# Recognizing a charged patch and its neighbouring loop on a PPC domain

The site on this PPC domain-containing protein from Tahibacter sp. posed a mixed chemical problem for an antibody Fv. Acidic and basic side chains, costly to strip of water, lay beside a loop offering aromatic rings and exposed backbone.

Target: YGYSAVSNLSITGSFSTTSGNALQNGVPRTGLSGATSSTQTFTLAVPAGATNLRFVTSGGTGDADMYVKFGSAPTTSSYDCRPYLSGNNETCTITTAQAGTYYVMIRGYSAYSGLSLTGSFTP

Starting Fv: VH: QVQLVQSGAEVKKPGSSVKVSCKASGGTSSSKAISWVRQAPGQGLEWMGGIDPSDGTTNYAQKFQGRVTITADESTSTAYMELSSLRSEDTAVYYCARIVVDDYNTYFDVWGQGTTVTVSS VL: QSVLTQPPSVSEAPRQRVTISCSGSSSNMGKLFINWYQQLPGKAPKLLIYYNNKRPSGVSDRFSGSKSGTSASLAISGLQSEDEADYYCAAPGLILYGLVFGGGTQLTVL

Co-folded model of the target and the binder:
């Protein structure tokens, strides 16, 4: 039932990976870890009219970078917002939220563990 | 060697708009991102926003969000910055600059000559 | 939102050496490359130093840059009257295409 019911949605195949990385509004994704230069990418669906769109990392050890982009996955040279702070406490505020999918890539500047990522908006 | 040539000086009334052009020549700079920076008299440099002319992607400083519009015409290798609802505090020299973006660095390698905008009643 | 702090002015005699500082925090200086711009009176800024310590073609080796910890420095040796200018440090901003500029340093050659 799980895969069959979800596979009847238009996101077959990517569900097993992308749906596991879909954020829920205001709900932290915790316990994230990665090696130096490794990446993992999360998504947040943002409705029309949303305000106060923010992406926040916090906690854990090591040093992880956050990259945020609307509409497609970020790269190290293609993003909308990228904080450059040392450590794991980073914030991207999106002043004019667009309706659609935001992508958030977490990349290890150094190995990290125990990281929390939260995407949130006011509907 | 890429050159950025900006439009001439402007004198404007409060509440009006100004549109400054920045034409790139001497290369394929029409595919390179362009930023806009302003400098009020006796003050420092302040980033306003930028555009990648190849796909029209724009990003703006929060201070100018809602008042600035940056566009590009790739066919003429020209970027434009329009600032609306002008106030006397918008009196400044406006520069365009070509952007280089790399991992952990961003810098402006070529600058236009600047455009003086004076806002006075 | 990162702040880069520069002294508002420095001065030094001709043929001497001057250093201009650029201070930030570990949160904005530890990972970032610092770039420097020279702005001669009445002129547009010009890239002077990039990647902390590299010079573009055409920039004299009298100009050098360095970064250590939360501080970056521009050094100018063999000072000449034509070095009188405003000097800005800058780092990448949060938003793509953007820079955070220091407040600028006015150099006077006495």
């Amino acid at each position: 039932y799980g895969y069959s019911a979800v596979s009847n949605l238009s996101i077959t195949g990517s569900f097993s990976t992308t749906s596991g990385n879909a954020l829920q509004n205001g709900v932290p994704r915790t316990g994230l870890s990665g090696a130096t230069s490794s990446t993992q990418t999360f998504t947040l669906a943002v409705p029309a009219g949303a305000t106060n769109l923010r992406f926040v990392t916090s906690g854990g050890t090591g040093d992880a970078d956050m990259y945020v982009k609307f509409g497609s996955a970020p790269t190290t040279s293609s993003y909308d917002c990228r904080p450059y702070l040392s450590g794991n406490n980073e914030t991207c505020t999106i002043t004019t939220a667009q309706a659609g999918t935001y992508y958030v890539m977490i990349r290890g500047y150094s190995a990290y563990s125990g990281l929390s990522l939260t995407g949130s908006f006011t509907p | 060697q890429v050159q950025l040539v900006q439009s001439g000086a402007e004198v404007k009334k409060p509440g009006s708009s100004v549109k400054v052009s920045c034409k790139a020549s001497g290369g394929t700079s029409s595919s390179k991102a362009i930023s806009w920076v302003r400098q009020a008299p006796g003050q420092g440099l302040e980033w306003m926003g930028g555009i990648d002319p190849s796909d029209g992607t724009t990003n703006y400083a929060q201070k100018f969000q809602g008042r600035v519009t940056i566009t590009a015409d790739e066919s003429t290798s020209t970027a434009y910055m329009e600032l609306s609802s002008l106030r006397s505090e918008d009196t400044a020299v406006y520069y365009c600059a070509r952007i280089v973006v790399d991992d952990y660095n961003t810098y402006f390698d070529v600058w236009g000559q600047g455009t003086t905008v004076t806002v006075s009643s | 939102q990162s702040v880069l702090t520069q002294p508002p002015s420095v001065s030094e005699a001709p043929r001497q050496r001057v250093t201009i500082s650029c201070s930030g925090s570990s949160s904005n200086m530890g990972k970032l490359f610092i770039n420097w711009y020279q702005q001669l009176p009445g002129k547009a800024p010009k890239l002077l130093i990039y990647y902390n310590n590299k010079r573009p073609s055409g920039v004299s080796d009298r100009f050098s840059g360095s970064k250590s910890g939360t501080s970056a420095s521009l050094a100018i040796s063999g000072l000449q009257s034509e070095d009188e200018a405003d000097y800005y440090c800058a780092a990448p901003g949060l938003i793509l295409y953007g820079l955070v500029f220091g407040g600028g340093t006015q150099l006077t050659v006495l």

Structures and effects on binding were computed, not measured. Numbering is sequential along each chain; binder residues are marked heavy or light, and all others belong to the target. Each variant was compared with the baseline, the best design up to that point.

## The acidic patch and the loop backbone

The first variant was heavy Y104A + light K31M. The tyrosine had hydrogen-bonded to D65 and R82, while the lysine had formed salt bridges with D63, D65 and E90. The computed verdict was a probable large impairment. No reliable bound arrangement emerged. Losing two partners of the acidic patch was a plausible cause, though neither swap could be blamed alone.

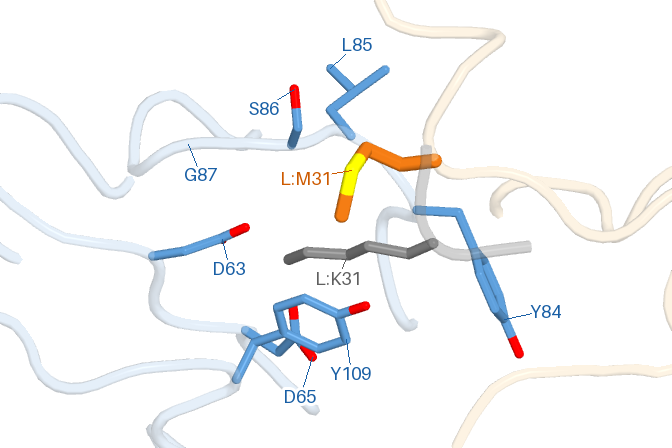
Light K31M is shown near target D63, D65 and Y109, with the old side chain gray, the new one orange and target residues blue. In every panel, a dashed line is a polar contact in that particular model; the text counts only contacts that most of the models share.

Light L94N replaced a leucine that lay against P83 and shared a backbone hydrogen bond with R82. Predicted binding was enhanced, and the variant became the baseline. Asparagine kept both contacts and also pressed against R82, suggesting that a small polar group suited this stretch. Elsewhere, heavy D103 traded its R82 salt bridge for a hydrogen bond from its own backbone.

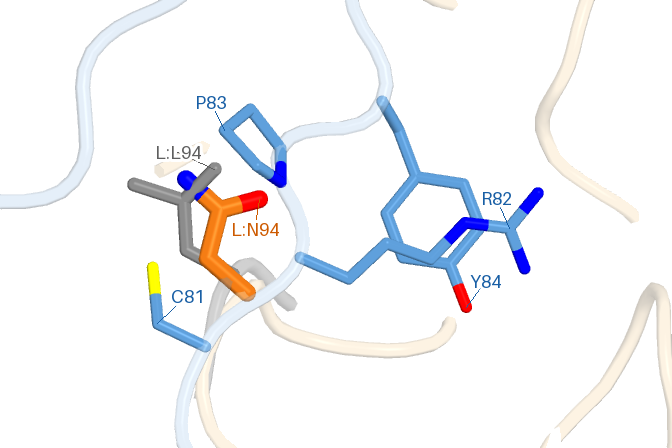
Light L94N is shown beside target C81, R82, P83 and Y84.

Heavy P53L + light I95G changed a proline with no persistent target contact and an isoleucine that grazed D80. The predicted result was a loss of binding. The complex could not be placed with confidence, so contacts offered no explanation. Removing proline or introducing glycine may have loosened the binder's loops.

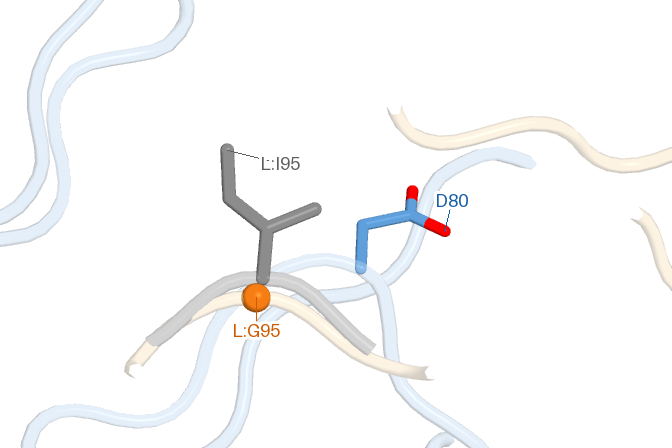
Light I95G is shown with target D80.

Light K31T altered only the lysine that paired with D63 and D65 and hydrogen-bonded to the L85 backbone. Next to the baseline, this variant was predicted to bind far worse, and it yielded no dependable structure. Threonine, short and neutral, presumably could not replace a long side chain delivering positive charge to clustered carboxylates. The earlier methionine had also lacked that charge.

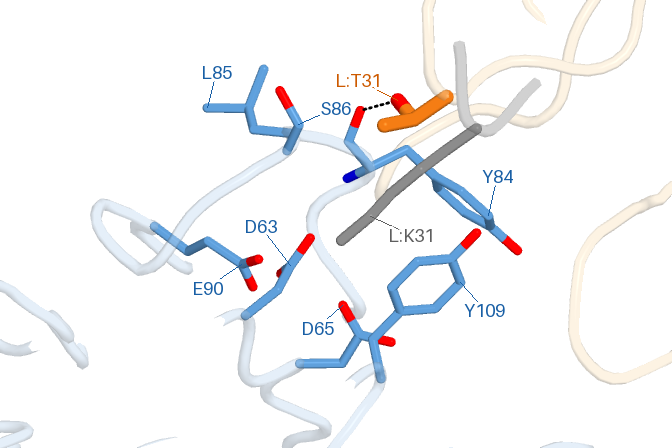
Light K31T is shown among target D63, D65, L85 and E90.

## The flanks of the target loop

In heavy D103L + light L96M, the outgoing aspartate had hydrogen-bonded to T76. The outgoing leucine had rested on S78 and Y79 while pairing with the D80 backbone. The variant was modelled as a better binder, and both swaps were carried forward. Heavy L103 lay against T76 and R107, light M96 covered Y79 and D80 with its backbone bond intact, and light I95 settled onto C81. Better nonpolar packing probably helped, although the two contributions were not separated.

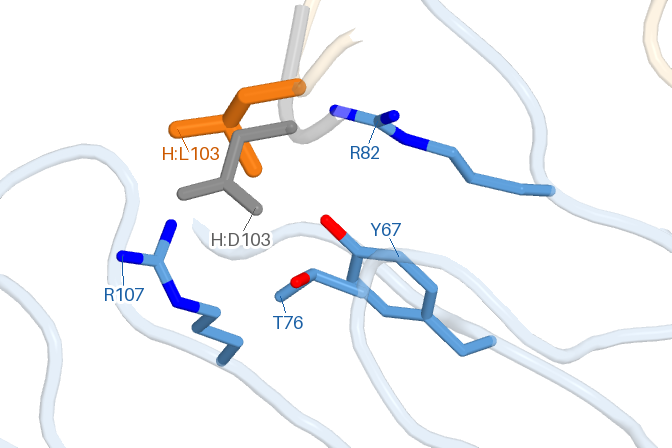
Heavy D103L is shown with target Y67, T76, R82 and R107.

Light S27A removed the hydroxyl from a serine that met S86 backbone to backbone. In the prediction it came out about level with the baseline and was not retained. Alanine preserved that bond and added another from its backbone to S86, suggesting that the hydroxyl was dispensable.

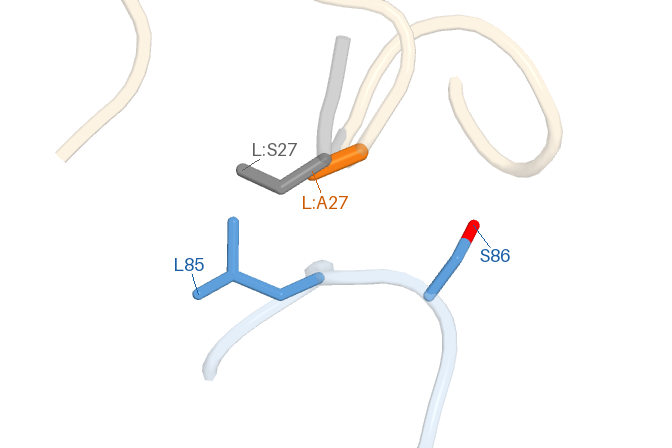
Light S27A is shown next to target L85 and S86.

Heavy V101E + heavy Y104L replaced a valine that skimmed Y79 and a tyrosine that hydrogen-bonded to D65 and R107 while touching R82, Y84 and Y109. The calculation indicated a probable impairment. Glutamate gained a hydrogen bond to Y79, but leucine held only the Y109 contact. Losing the tyrosine's ring and hydroxyl may have outweighed the new bond, though the glutamate could also have carried a cost.

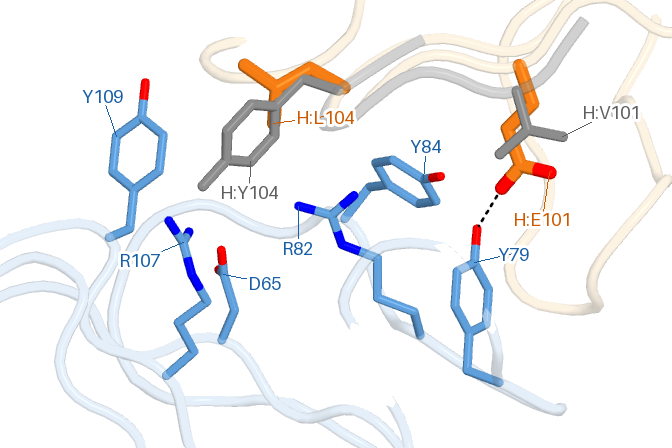
Heavy V101E + heavy Y104L is shown with target D65, Y79, R107 and Y109.

Light S27K + light G30R + light L32W remodelled CDR-L1, where serine had bonded to the S86 backbone, glycine had brushed S86 and leucine had leaned on Y84. Predicted binding was greatly enhanced, and all three swaps entered the baseline. Lysine kept the backbone bond and reached L85, arginine lay along S86, and tryptophan took over the Y84 contact. Light N28 and light N94 both gained hydrogen bonds to the Y84 backbone, although heavy Y104 lost its hold on D65, R82 and Y84. Together, the larger side chains seemed to enclose the loop more fully.

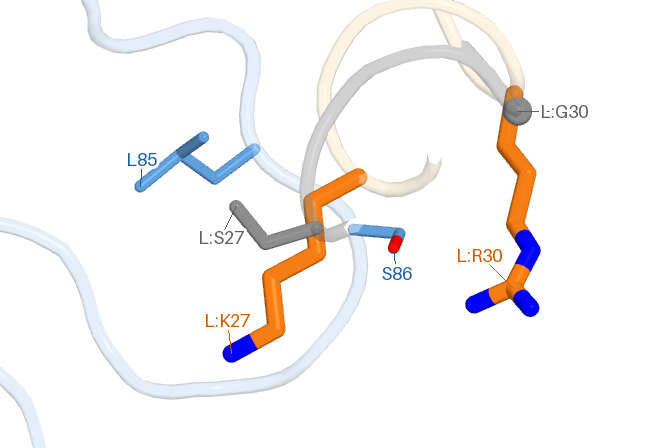
Light S27K + light G30R is shown beside target L85 and S86.

## CDR-L3 along the target loop

Light I95L + light M96V exchanged an isoleucine seated on C81 and a methionine spanning Y79 and D80. A loss of binding was predicted. Valine kept the methionine's contacts, but leucine only grazed D80 and C81. Heavy N59 also let go of D80, and heavy Q62 of T95, suggesting a shift that spread to the other chain.

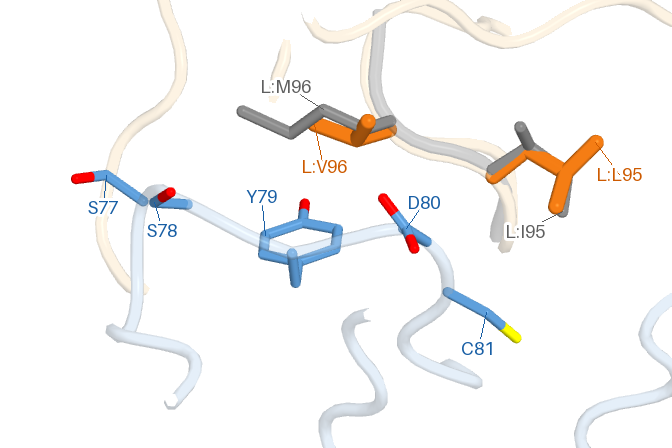
Light I95L + light M96V is shown against target Y79, D80 and C81.

Light N94L restored the original leucine in place of an asparagine that touched R82 and P83 and hydrogen-bonded to the Y84 backbone. Compared with the baseline, it was expected to bind worse. Leucine contacted C81 and P83 and retained the R82 backbone pairing, but its side chain could not hydrogen-bond to Y84, which probably explained the decline.

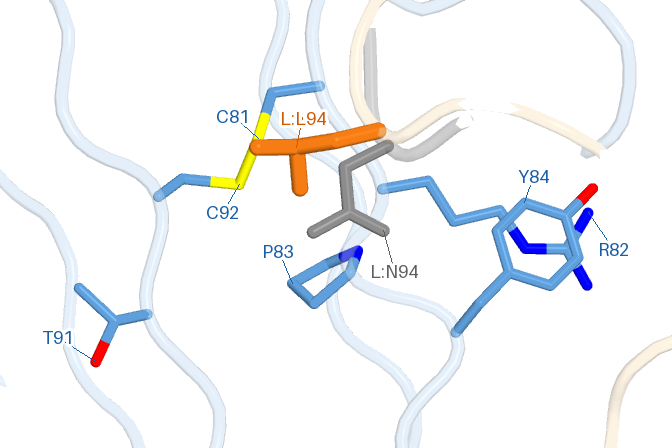
Light N94L is shown with target C81, R82, P83 and Y84.

Heavy N59D + light P92F replaced an asparagine hydrogen-bonded to D80 and a proline resting on Y84. This variant was computed to be a far worse binder, and its position on the target was uncertain. Repulsion from D80 or crowding by the phenyl ring could have been responsible.

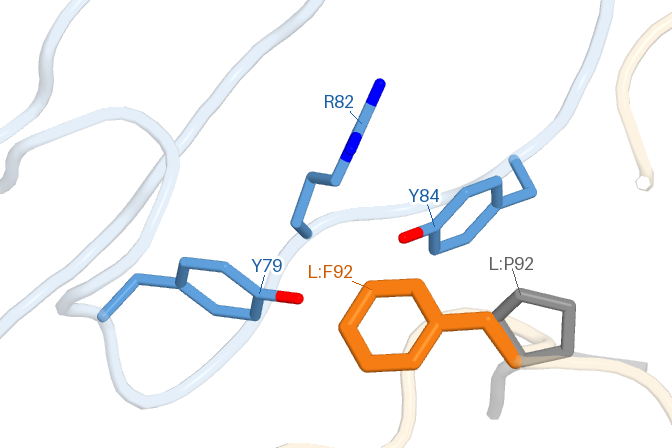
Light P92F is shown laid onto the earlier design's pose, near target Y79, R82 and Y84.

Light I95L, now alone, moved a branch point in the side chain that touched C81. It came out far behind the baseline in the prediction. Leucine still reached C81, yet heavy N59 and heavy Q62 again lost their contacts. Isoleucine's shape therefore appeared to help position the heavy chain. The contacts did not explain why this swap fared worse alone than with light M96V.

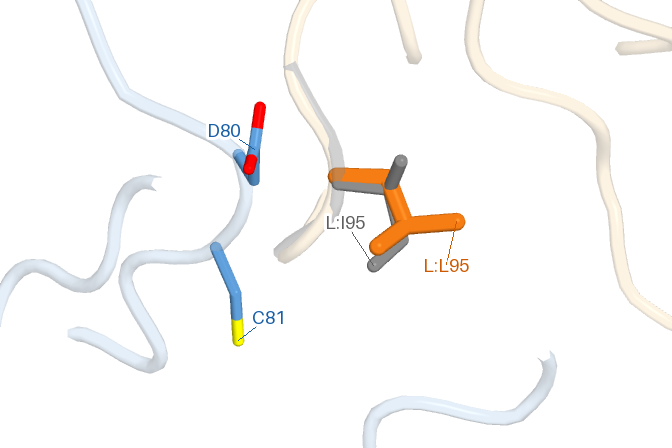
Light I95L is shown beside target D80 and C81.

## CDR-H3 and the surroundings of D80

Heavy D102E + heavy L103Q + light M96V changed an aspartate that skirted T76, a leucine that touched T76 and bonded through its backbone to R82, and the methionine over Y79 and D80. The computed call was a probable large impairment. Glutamate stayed peripheral, glutamine lacked the R82 bond, and valine kept the local contacts. Several CDR-L1 contacts with Y84 and S86 disappeared, hinting at a wider displacement that could not be assigned to one swap.

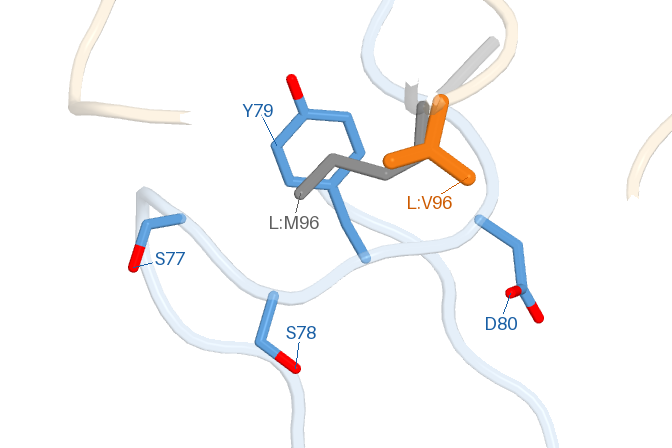
Light M96V is shown with target S77, S78, Y79 and D80.

Heavy N59Y + heavy Y104R replaced the asparagine bonded to D80 and the tyrosine lying against Y109. Predicted binding was sharply diminished. The new tyrosine hydrogen-bonded to D80 and the Y79 backbone, while arginine formed a salt bridge with D65 but sat close to R82. Repulsion between the arginines, or the added bulk at heavy position 59, may have outweighed those bonds.

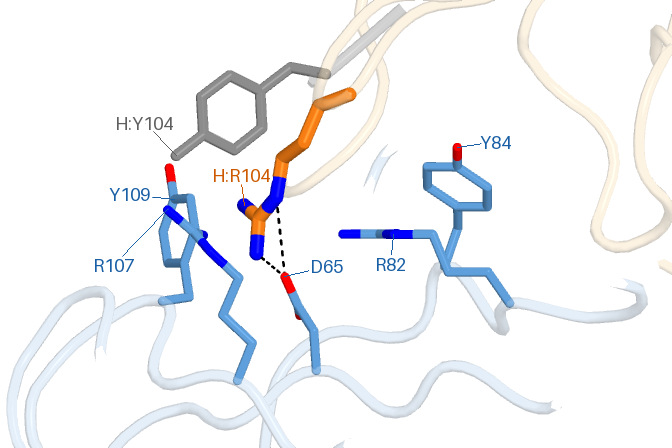
Heavy Y104R is shown among target D65, R82, R107 and Y109.

## The assembled interface

The best design carried heavy D103L and light S27K + G30R + L32W + L94N + L96M. Its interface was confidently modelled, and it was predicted to bind far better than the starting Fv.

Final Fv: VH: QVQLVQSGAEVKKPGSSVKVSCKASGGTSSSKAISWVRQAPGQGLEWMGGIDPSDGTTNYAQKFQGRVTITADESTSTAYMELSSLRSEDTAVYYCARIVVDLYNTYFDVWGQGTTVTVSS VL: QSVLTQPPSVSEAPRQRVTISCSGSSKNMRKWFINWYQQLPGKAPKLLIYYNNKRPSGVSDRFSGSKSGTSASLAISGLQSEDEADYYCAAPGNIMYGLVFGGGTQLTVL

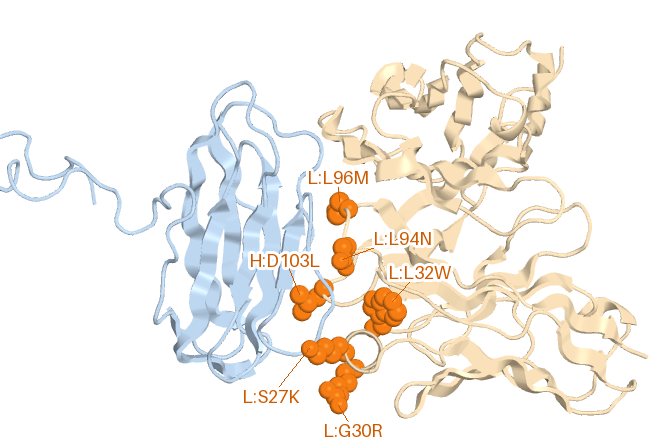
The whole final complex is shown with the target pale blue, the binder pale orange and side chains that differ from the start as orange spheres.

The predictions favored a lysine at light 31 facing D63 and D65, together with a close grip on the target loop. That grip combined backbone pairing through light 94 and 96, an asparagine at light 94 bonding to Y84, and isoleucine at light 95 against C81. Large side chains at light 27, 30 and 32 were favored as a group, as was the nonpolar pair of heavy L103 and light M96.

They disfavored a neutral residue at light 31 and leucine at light 94 or 95. On the weaker evidence of combined swaps, they also favored keeping heavy N59, heavy Y104 and light P92, and avoiding an acid beside D80 or a base beside R82.